Scientist: A lysine on one of the target's loops lies among several binder side chains. What are we working with?

Colleague: An archaeal YbaK/aminoacyl-tRNA synthetase-associated domain-containing protein and a nanobody. Every structure and binding effect here is a computational prediction, not a measurement.

Scientist: The target sequence is: MGLEEVIESLGGEMINVGKPVKTVAQAVKATGVSPRQIIKSLVLISEKGPILAIVDGESKVSLEKIKQHFGEVRLATPEEVKEITGFEVGGVPPVGINIKTIVDPKVLENEFVIGGGGRIDKLCKLSPKKIVEYQKAEIIEIRE

The starting nanobody, numbered sequentially, is: EVQLVESGGGLVQAGGSLRLSCVASGITVRTNALAWYRQPPGNERDWVATIWLKYIFYADSVKGRFTVSRDNAKNTLYLQMNSLEPEDTATYYCWDFNSNIWGQGTLVTVSS

Here is the predicted structure of the unmutated complex.
Amino acid sequence: MGLEEVIESLGGEMINVGKPVKTVAQAVKATGVSPRQIIKSLVLISEKGPILAIVDGESKVSLEKIKQHFGEVRLATPEEVKEITGFEVGGVPPVGINIKTIVDPKVLENEFVIGGGGRIDKLCKLSPKKIVEYQKAEIIEIRE
Amino acid sequence: EVQLVESGGGLVQAGGSLRLSCVASGITVRTNALAWYRQPPGNERDWVATIWLKYIFYADSVKGRFTVSRDNAKNTLYLQMNSLEPEDTATYYCWDFNSNIWGQGTLVTVSS
């Protein structure tokens, strides 16, 4: 099942922006939503395995808090992101990647969120509850 | 359904070697992040090693003595334990990071 089909099956929507959208500010401009409704899907390498960490667009991820749960951890390089997920940095979606997924509780304060759509010129709109269900995500405070 | 079955434990003299196996089903050892943990008698489970794609990590206490590996054709994870010490006495578990499923464990006893 392709990414767009997964997103639609979760009641979501793929958004074709028609130009690169790599930053929270660019996503806000393209969609008109609040920055807290934008989510970042970050790929991390931990000594226990790869992690997809999801935080809101206003927050920075805390590697220290993640370390407390998963041991030594770092951000994946762009090359590692492509190898692990099949997506480019800036286009990593919050669903459809079969690795351990963790979501900051602030993300769940939104009725819907805007995340990567699998390409740098696409976004997706999804319920964060559906993201947690589909990814079998753990809800952990991971923002600074 | 993910299942992990450990084997190869037993009694070994200090300085000896032992090879543990973990046969997986419901996942593939080629791509999944799999780990060995151990639980010494009366203590918490301690992380030992992780293997995932080309990445391999070891706890400091076992570096240079233990080697994790896998056989993709047999869907099996291995732990080669060399230069064993009495402190390595524990029940050894295989663990899948993504599913958080544990095997039932295999006991290793290292006598002096």
């Amino acid at each position: 099942m392709g990414l767009e089909e997964v997103i639609e099956s979760l009641g979501g929507e793929m958004i074709n922006v028609g130009k690169p959208v790599k930053t929270v500010a660019q996503a806000v401009k393209a969609t008109g939503v609040s920055p807290r409704q934008i989510i970042k899907s970050l790929v991390l390498i931990s000594e226990k395995g790869p992690i997809l960490a999801i935080v809101d667009g206003e927050s920075k991820v805390s590697l220290e808090k993640i370390k407390q749960h998963f041991g030594e951890v770092r951000l994946a390089t762009p090359e590692e992101v492509k190898e692990i997920t099949g997506f480019e940095v800036g286009g990593v979606p919050p669903v459809g990647i079969n690795i351990k997924t963790i979501v900051d509780p602030k993300v769940l304060e939104n009725e819907f969120v805007i995340g990567g759509g699998g390409r740098i010129d696409k976004l997706c709109k999804l319920s964060p509850k559906k993201i947690v269900e589909y990814q079998k995500a753990e809800i952990i405070e991971i923002r600074e | 359904e993910v299942q992990l079955v450990e084997s190869g434990g037993g009694l070994v003299q200090a300085g000896g070697s032992l090879r543990l196996s973990c046969v997986a089903s419901g996942i593939t050892v080629r791509t999944n992040a799999l780990a060995w943990y151990r639980q010494p008698p009366g203590n918490e489970r301690d992380w030992v090693a992780t293997i995932w794609l080309k990445y391999i990590f070891y706890a400091d206490s076992v570096k240079g003595r233990f080697t994790v590996s896998r056989d993709n054709a047999k869907n099996t994870l291995y732990l080669q334990m060399n230069s064993l010490e009495p402190e390595d006495t524990a029940t050894y578990y295989c663990w899948d990071f993504n599913s958080n499923i544990w095997g039932q464990g295999t006991l290793v006893t290292v006598s002096s």

That lysine is target K48. The first variant is W52F/L53R, in the binder's CDR2. W52 rests on target I45, P50 and I84, while L53 has no lasting contact. How does its predicted binding stack up?

Colleague: Ahead of the start, so it becomes the parent sequence. F52 covers target I45, G49 and P50, R53 takes over I84, and binder F97 leaves P50. The smaller ring may fit better, but the changes share the credit.

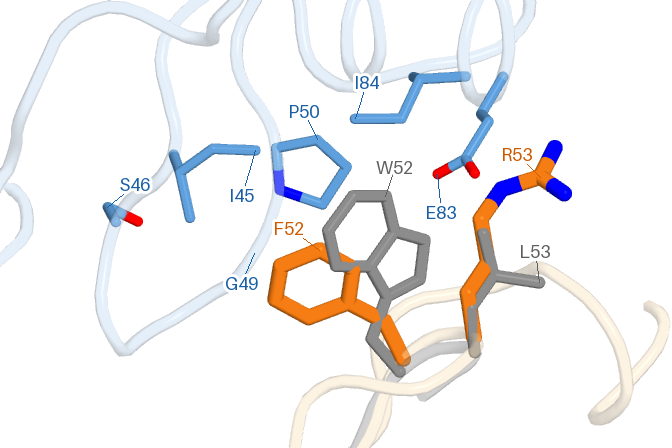
W52F/L53R near target I45, P50 and I84, with old side chains gray, new ones orange and target residues blue. Each close-up shows one of several predicted models, with close polar atoms joined by dashes; only those that persist from model to model count as bonds in the text.

Scientist: In R53K/K54S, R53 was touching target I84 and K54 forming a salt bridge with E83. Is an improvement predicted?

Colleague: No, a step backward. K53 hydrogen-bonds to the E83 backbone, S54 has no stable contact, and binder W95 loses target K48. The new bond apparently cannot offset the losses.

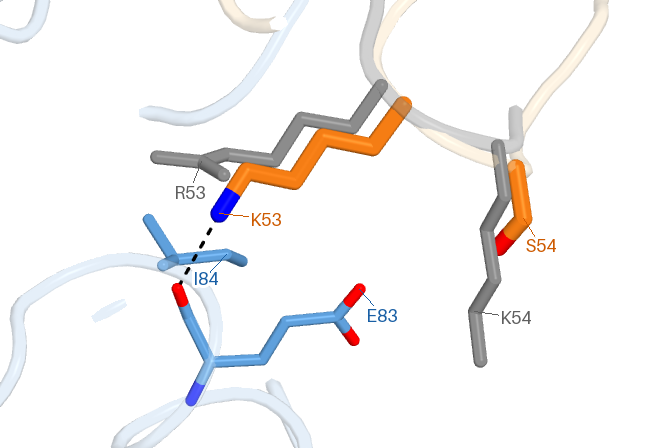
R53K/K54S beside target E83 and I84.

Scientist: R53K/Y55L replaces that arginine and a tyrosine that lies against target E80 and hydrogen-bonds to it. Predicted effect?

Colleague: It badly impairs binding, leaving no reliable pose. K53 kept a pose before, which points toward leucine and its missing hydroxyl.

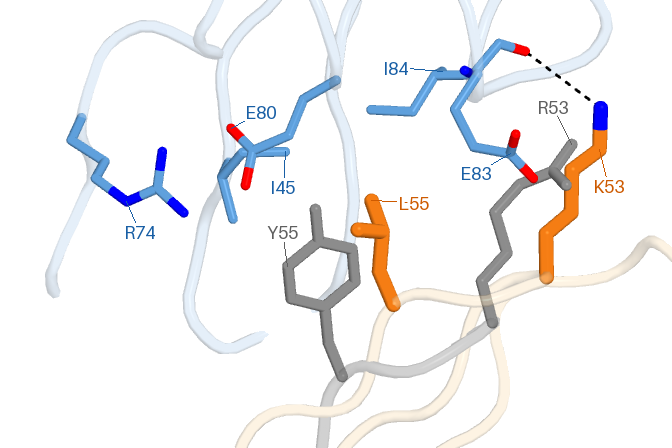
R53K/Y55L near target E80, E83 and I84.

Scientist: F52W/F97I changes the ring on target I45, G49 and P50, and a CDR3 ring touching K48, G49, I51, F70 and K100. Where does the prediction put it?

Colleague: Far behind the parent sequence, with its placement uncertain. Tryptophan was accommodated at the start, so I suspect isoleucine cannot fill the phenylalanine's place.

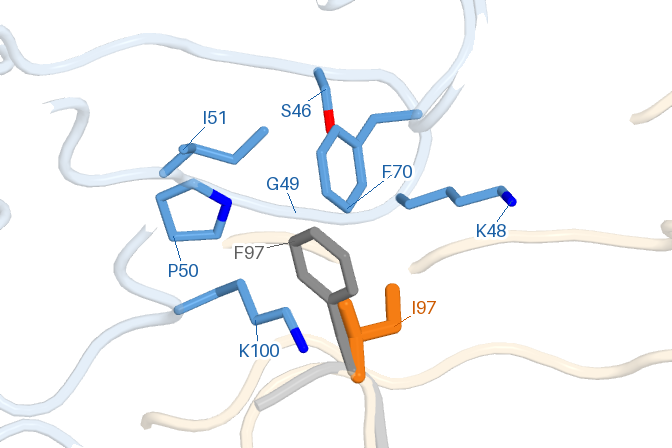
F97I, overlaid on the parent's pose, near target K48, I51 and F70.

Scientist: K54T/Y55I alters the partners of target E83 and E80. Is it expected to do better?

Colleague: No, much worse. T54 only grazes E83, and I55 touches I45 and E80 without a hydrogen bond. Binder F52 shifts from I45 and G49 to I84. Nonpolar contact seems a poor substitute for those polar bonds.

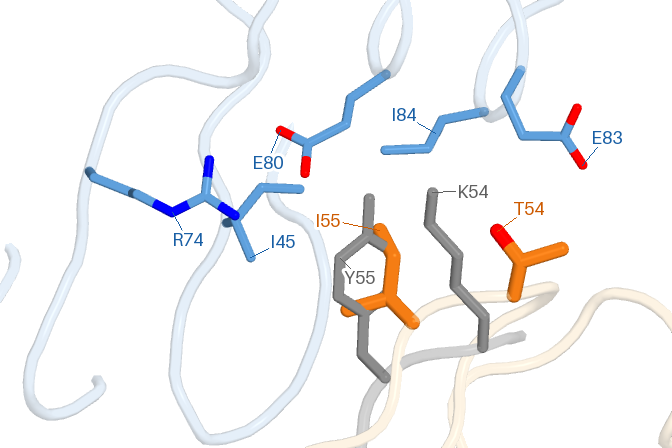
K54T/Y55I near target I45, E80 and E83.

Scientist: R53L/F57K, where R53 meets target I84 and F57 meets E47. What happens to modelled binding?

Colleague: It suffers. L53 touches E83 and I84, but K57 finds no steady partner, despite the nearby glutamate. Binder W47 and T50 also lose target E47, so the ring may support that whole patch.

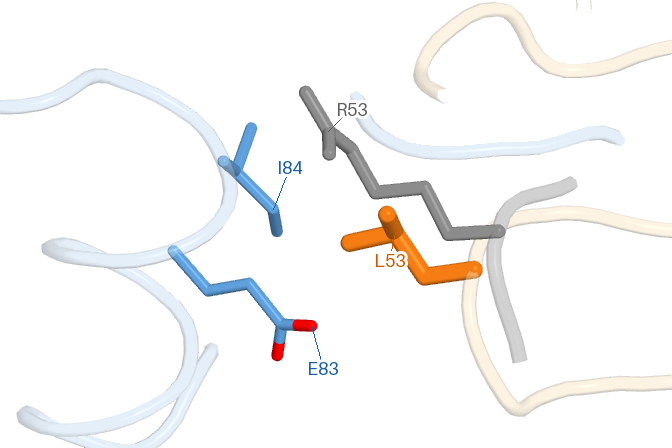
R53L beside target E83 and I84.

Scientist: F52G/Y55L replaces the rings on target P50 and E80. How does it compare in the prediction?

Colleague: Far behind, with no dependable pose. Losing both rings probably strips away too much contact surface.

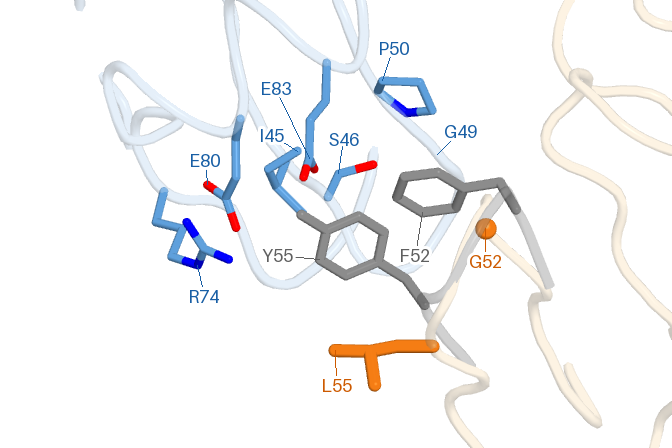
F52G/Y55L, overlaid on the parent's pose, near target I45, P50 and E80.

Scientist: F52L/W95L changes that first ring and the CDR3 tryptophan against target K48. A predicted gain?

Colleague: No, a large loss, and no clear placement. Leucines stay hydrophobic, but may lack the broad faces that suit a proline or a lysine's chain.

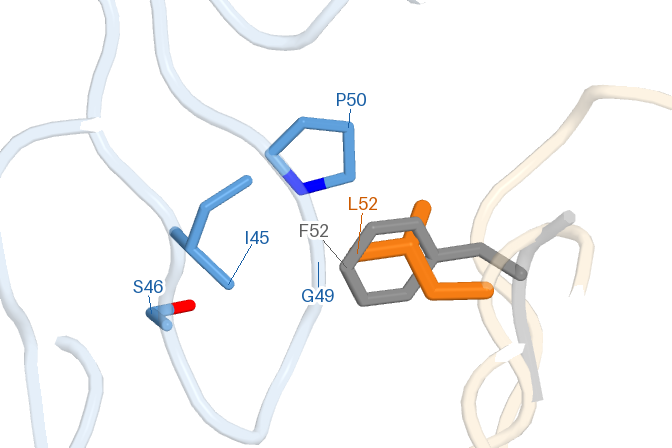
F52L, overlaid on the parent's pose, near target I45, G49 and P50.

Scientist: F52E/R53K changes the residues covering target I45, G49, P50 and I84. Its computed effect on binding?

Colleague: Severely harmful, and the pose is unresolved. A carboxylate is plausibly costly to bury against that nonpolar patch.

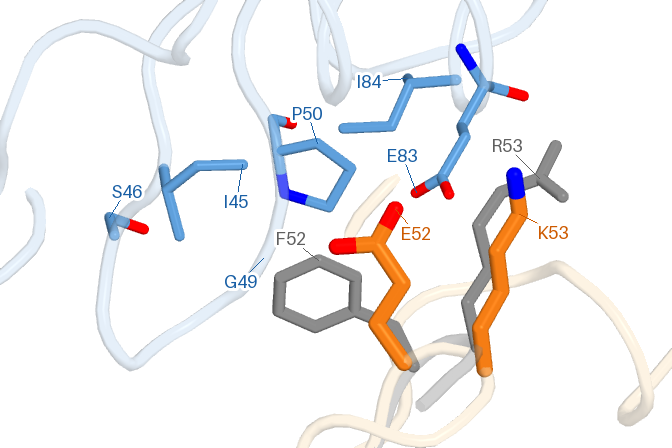
F52E/R53K, overlaid on the parent's pose, near target I45, P50 and I84.

Scientist: Now T50S/F97Y. Binder T50 touches target E47 and K48 and bonds to E47's backbone, while F97 sits by I51 and F70. How does it fare in the model?

Colleague: Far below the parent sequence, without a trustworthy pose. Tyrosine's hydroxyl may not fit among those hydrophobic residues, though serine arrives with it.

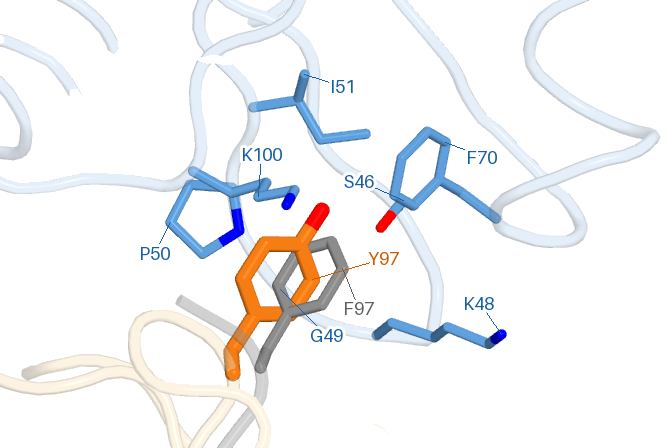
F97Y near target K48, I51 and F70.

Scientist: K54S/Y55M again replaces the partners of target E83 and E80. Is that a predicted improvement?

Colleague: No, a long step backward. S54 just brushes E83, and M55 lies on I45 instead of E80. Binder R53 gains E83, which seemingly cannot replace the lost bonds.

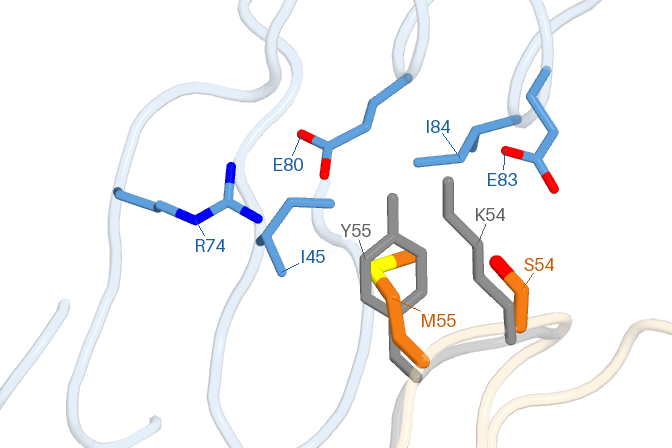
K54S/Y55M near target I45, E80 and E83.

Scientist: Next is T50S/N98K. T50 holds the target's E47 backbone, and binder N98 touches I99 and hydrogen-bonds to the target's own N98 and K100 backbone. Predicted effect?

Colleague: It improves binding and becomes the parent sequence. S50 keeps the E47 bond. K98 bonds to target N98 and lies along it and I99, perhaps helped by its length. Binder W47 gains K48, while K54's salt bridge disappears, so that bridge looks dispensable. Serine's tolerance here also implicates F97Y in the earlier loss.

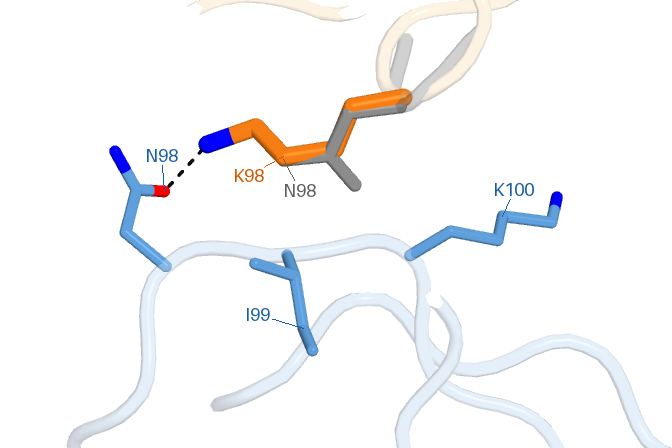
N98K beside target N98, I99 and K100.

Scientist: S50Y/F97D changes that backbone-bonding serine and the ring by target I51 and F70. Where is it predicted to stand?

Colleague: Far behind, with no convincing pose. Tyrosine may crowd the E47 loop, and aspartate brings charge into hydrophobic surroundings.

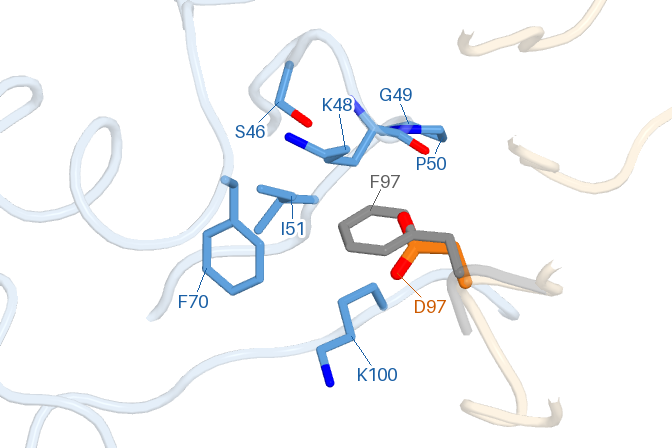
F97D, overlaid on the parent's pose, near target I51, F70 and K100.

Scientist: What about R53Y/F57Y? R53 now only skims target E83 and I84, and F57 rests on E47. Better in the prediction?

Colleague: No, far worse. Y53 touches I84 and bonds to its backbone, but Y57 makes only glancing contacts, and binder W47 loses K48. Loosening around that loop may contribute, though the contacts hardly explain so large a drop.

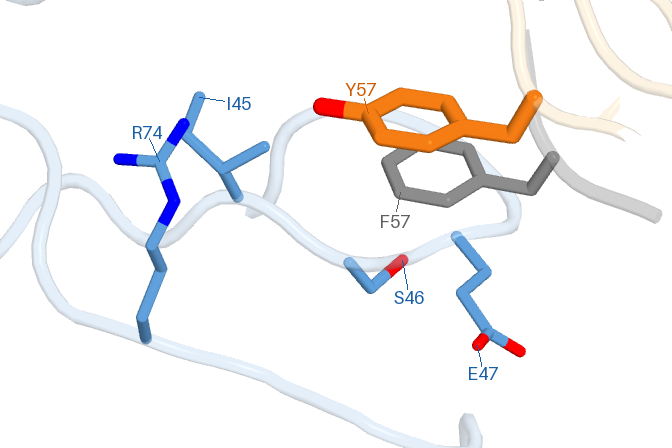
F57Y near target I45, E47 and R74.

Scientist: S50G/F57T shrinks two residues contacting target E47. And modelled binding?

Colleague: Greatly impaired. Neither new residue holds a contact. Binder W47 loses target E47 and K48, and F52 loses I45, suggesting these neighbours support one another.

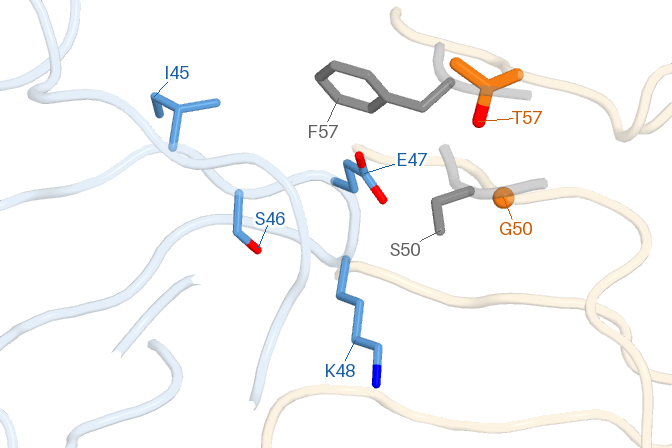
S50G/F57T near target E47 and K48.

Scientist: A33M/F97Y enlarges a CDR1 alanine just reaching target K48, G49 and P50, and the ring by F70. How does its prediction compare?

Colleague: Far behind, with no settled placement. Methionine may crowd the loop, but tyrosine at 97 is already suspect.

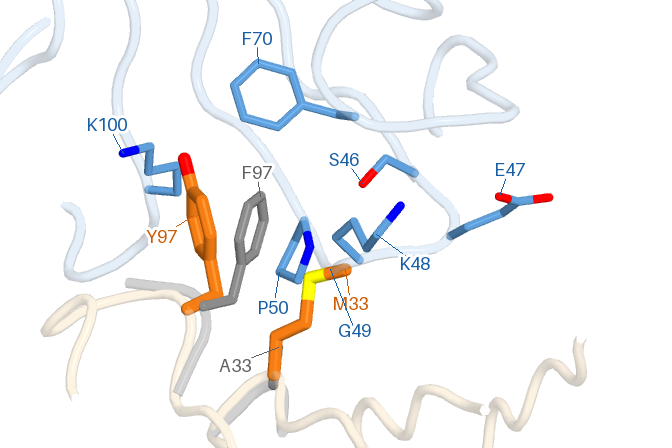
A33M/F97Y, overlaid on the parent's pose, near target K48, P50 and F70.

Scientist: In N32F/K98Q, binder N32 has no regular contact, and K98 meets target N98 and I99. Is an improvement expected?

Colleague: Yes, and both changes are kept. Q98 preserves the hydrogen bond and packing, while F32 lightly touches target N98. Dropping a positive charge near target K100 might help, but the contacts leave the gain unexplained.

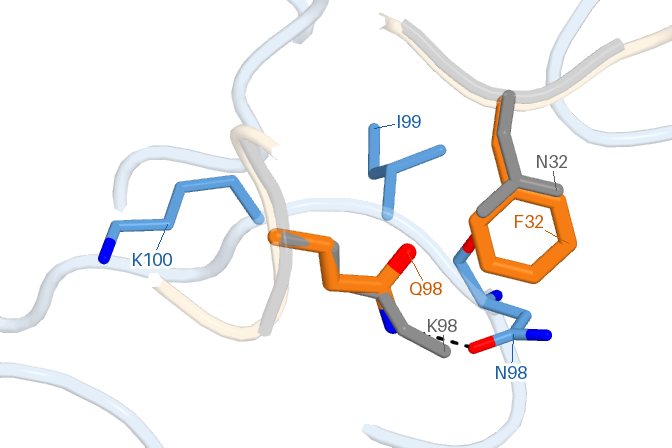
N32F/K98Q near target N98, I99 and K100.

Scientist: Which design is best overall?

Colleague: That one, N32F/T50S/W52F/L53R/N98Q relative to the start. It has a confident interface and far better predicted binding: EVQLVESGGGLVQAGGSLRLSCVASGITVRTFALAWYRQPPGNERDWVASIFRKYIFYADSVKGRFTVSRDNAKNTLYLQMNSLEPEDTATYYCWDFQSNIWGQGTLVTVSS

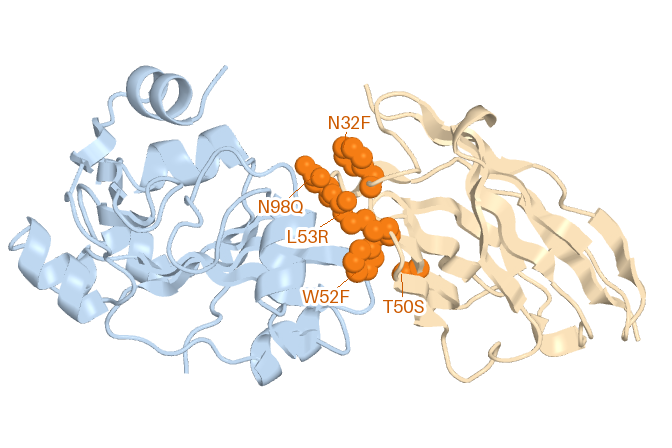
The final complex, with the target pale blue, the binder pale orange and side chains that differ from the start as orange spheres.

Scientist: So what does this target want?

Colleague: The predictions favor an aromatic core: binder F97 by target I51 and F70, F52 over I45 and P50, and W47, F57 and W95 around E47 and K48. They favor hydrogen bonds around it: a small hydroxyl side chain at 50 for the E47 backbone, tyrosine at 55 for E80, and a long polar residue at 98 for target N98. Arginine at 53 suits I84.

They disfavor swapping the core rings or Y55 for aliphatic residues, putting acids at 52 or 97, and even adding a hydroxyl at 57 or 97. Since every change comes paired with another, each single-position preference remains an inference.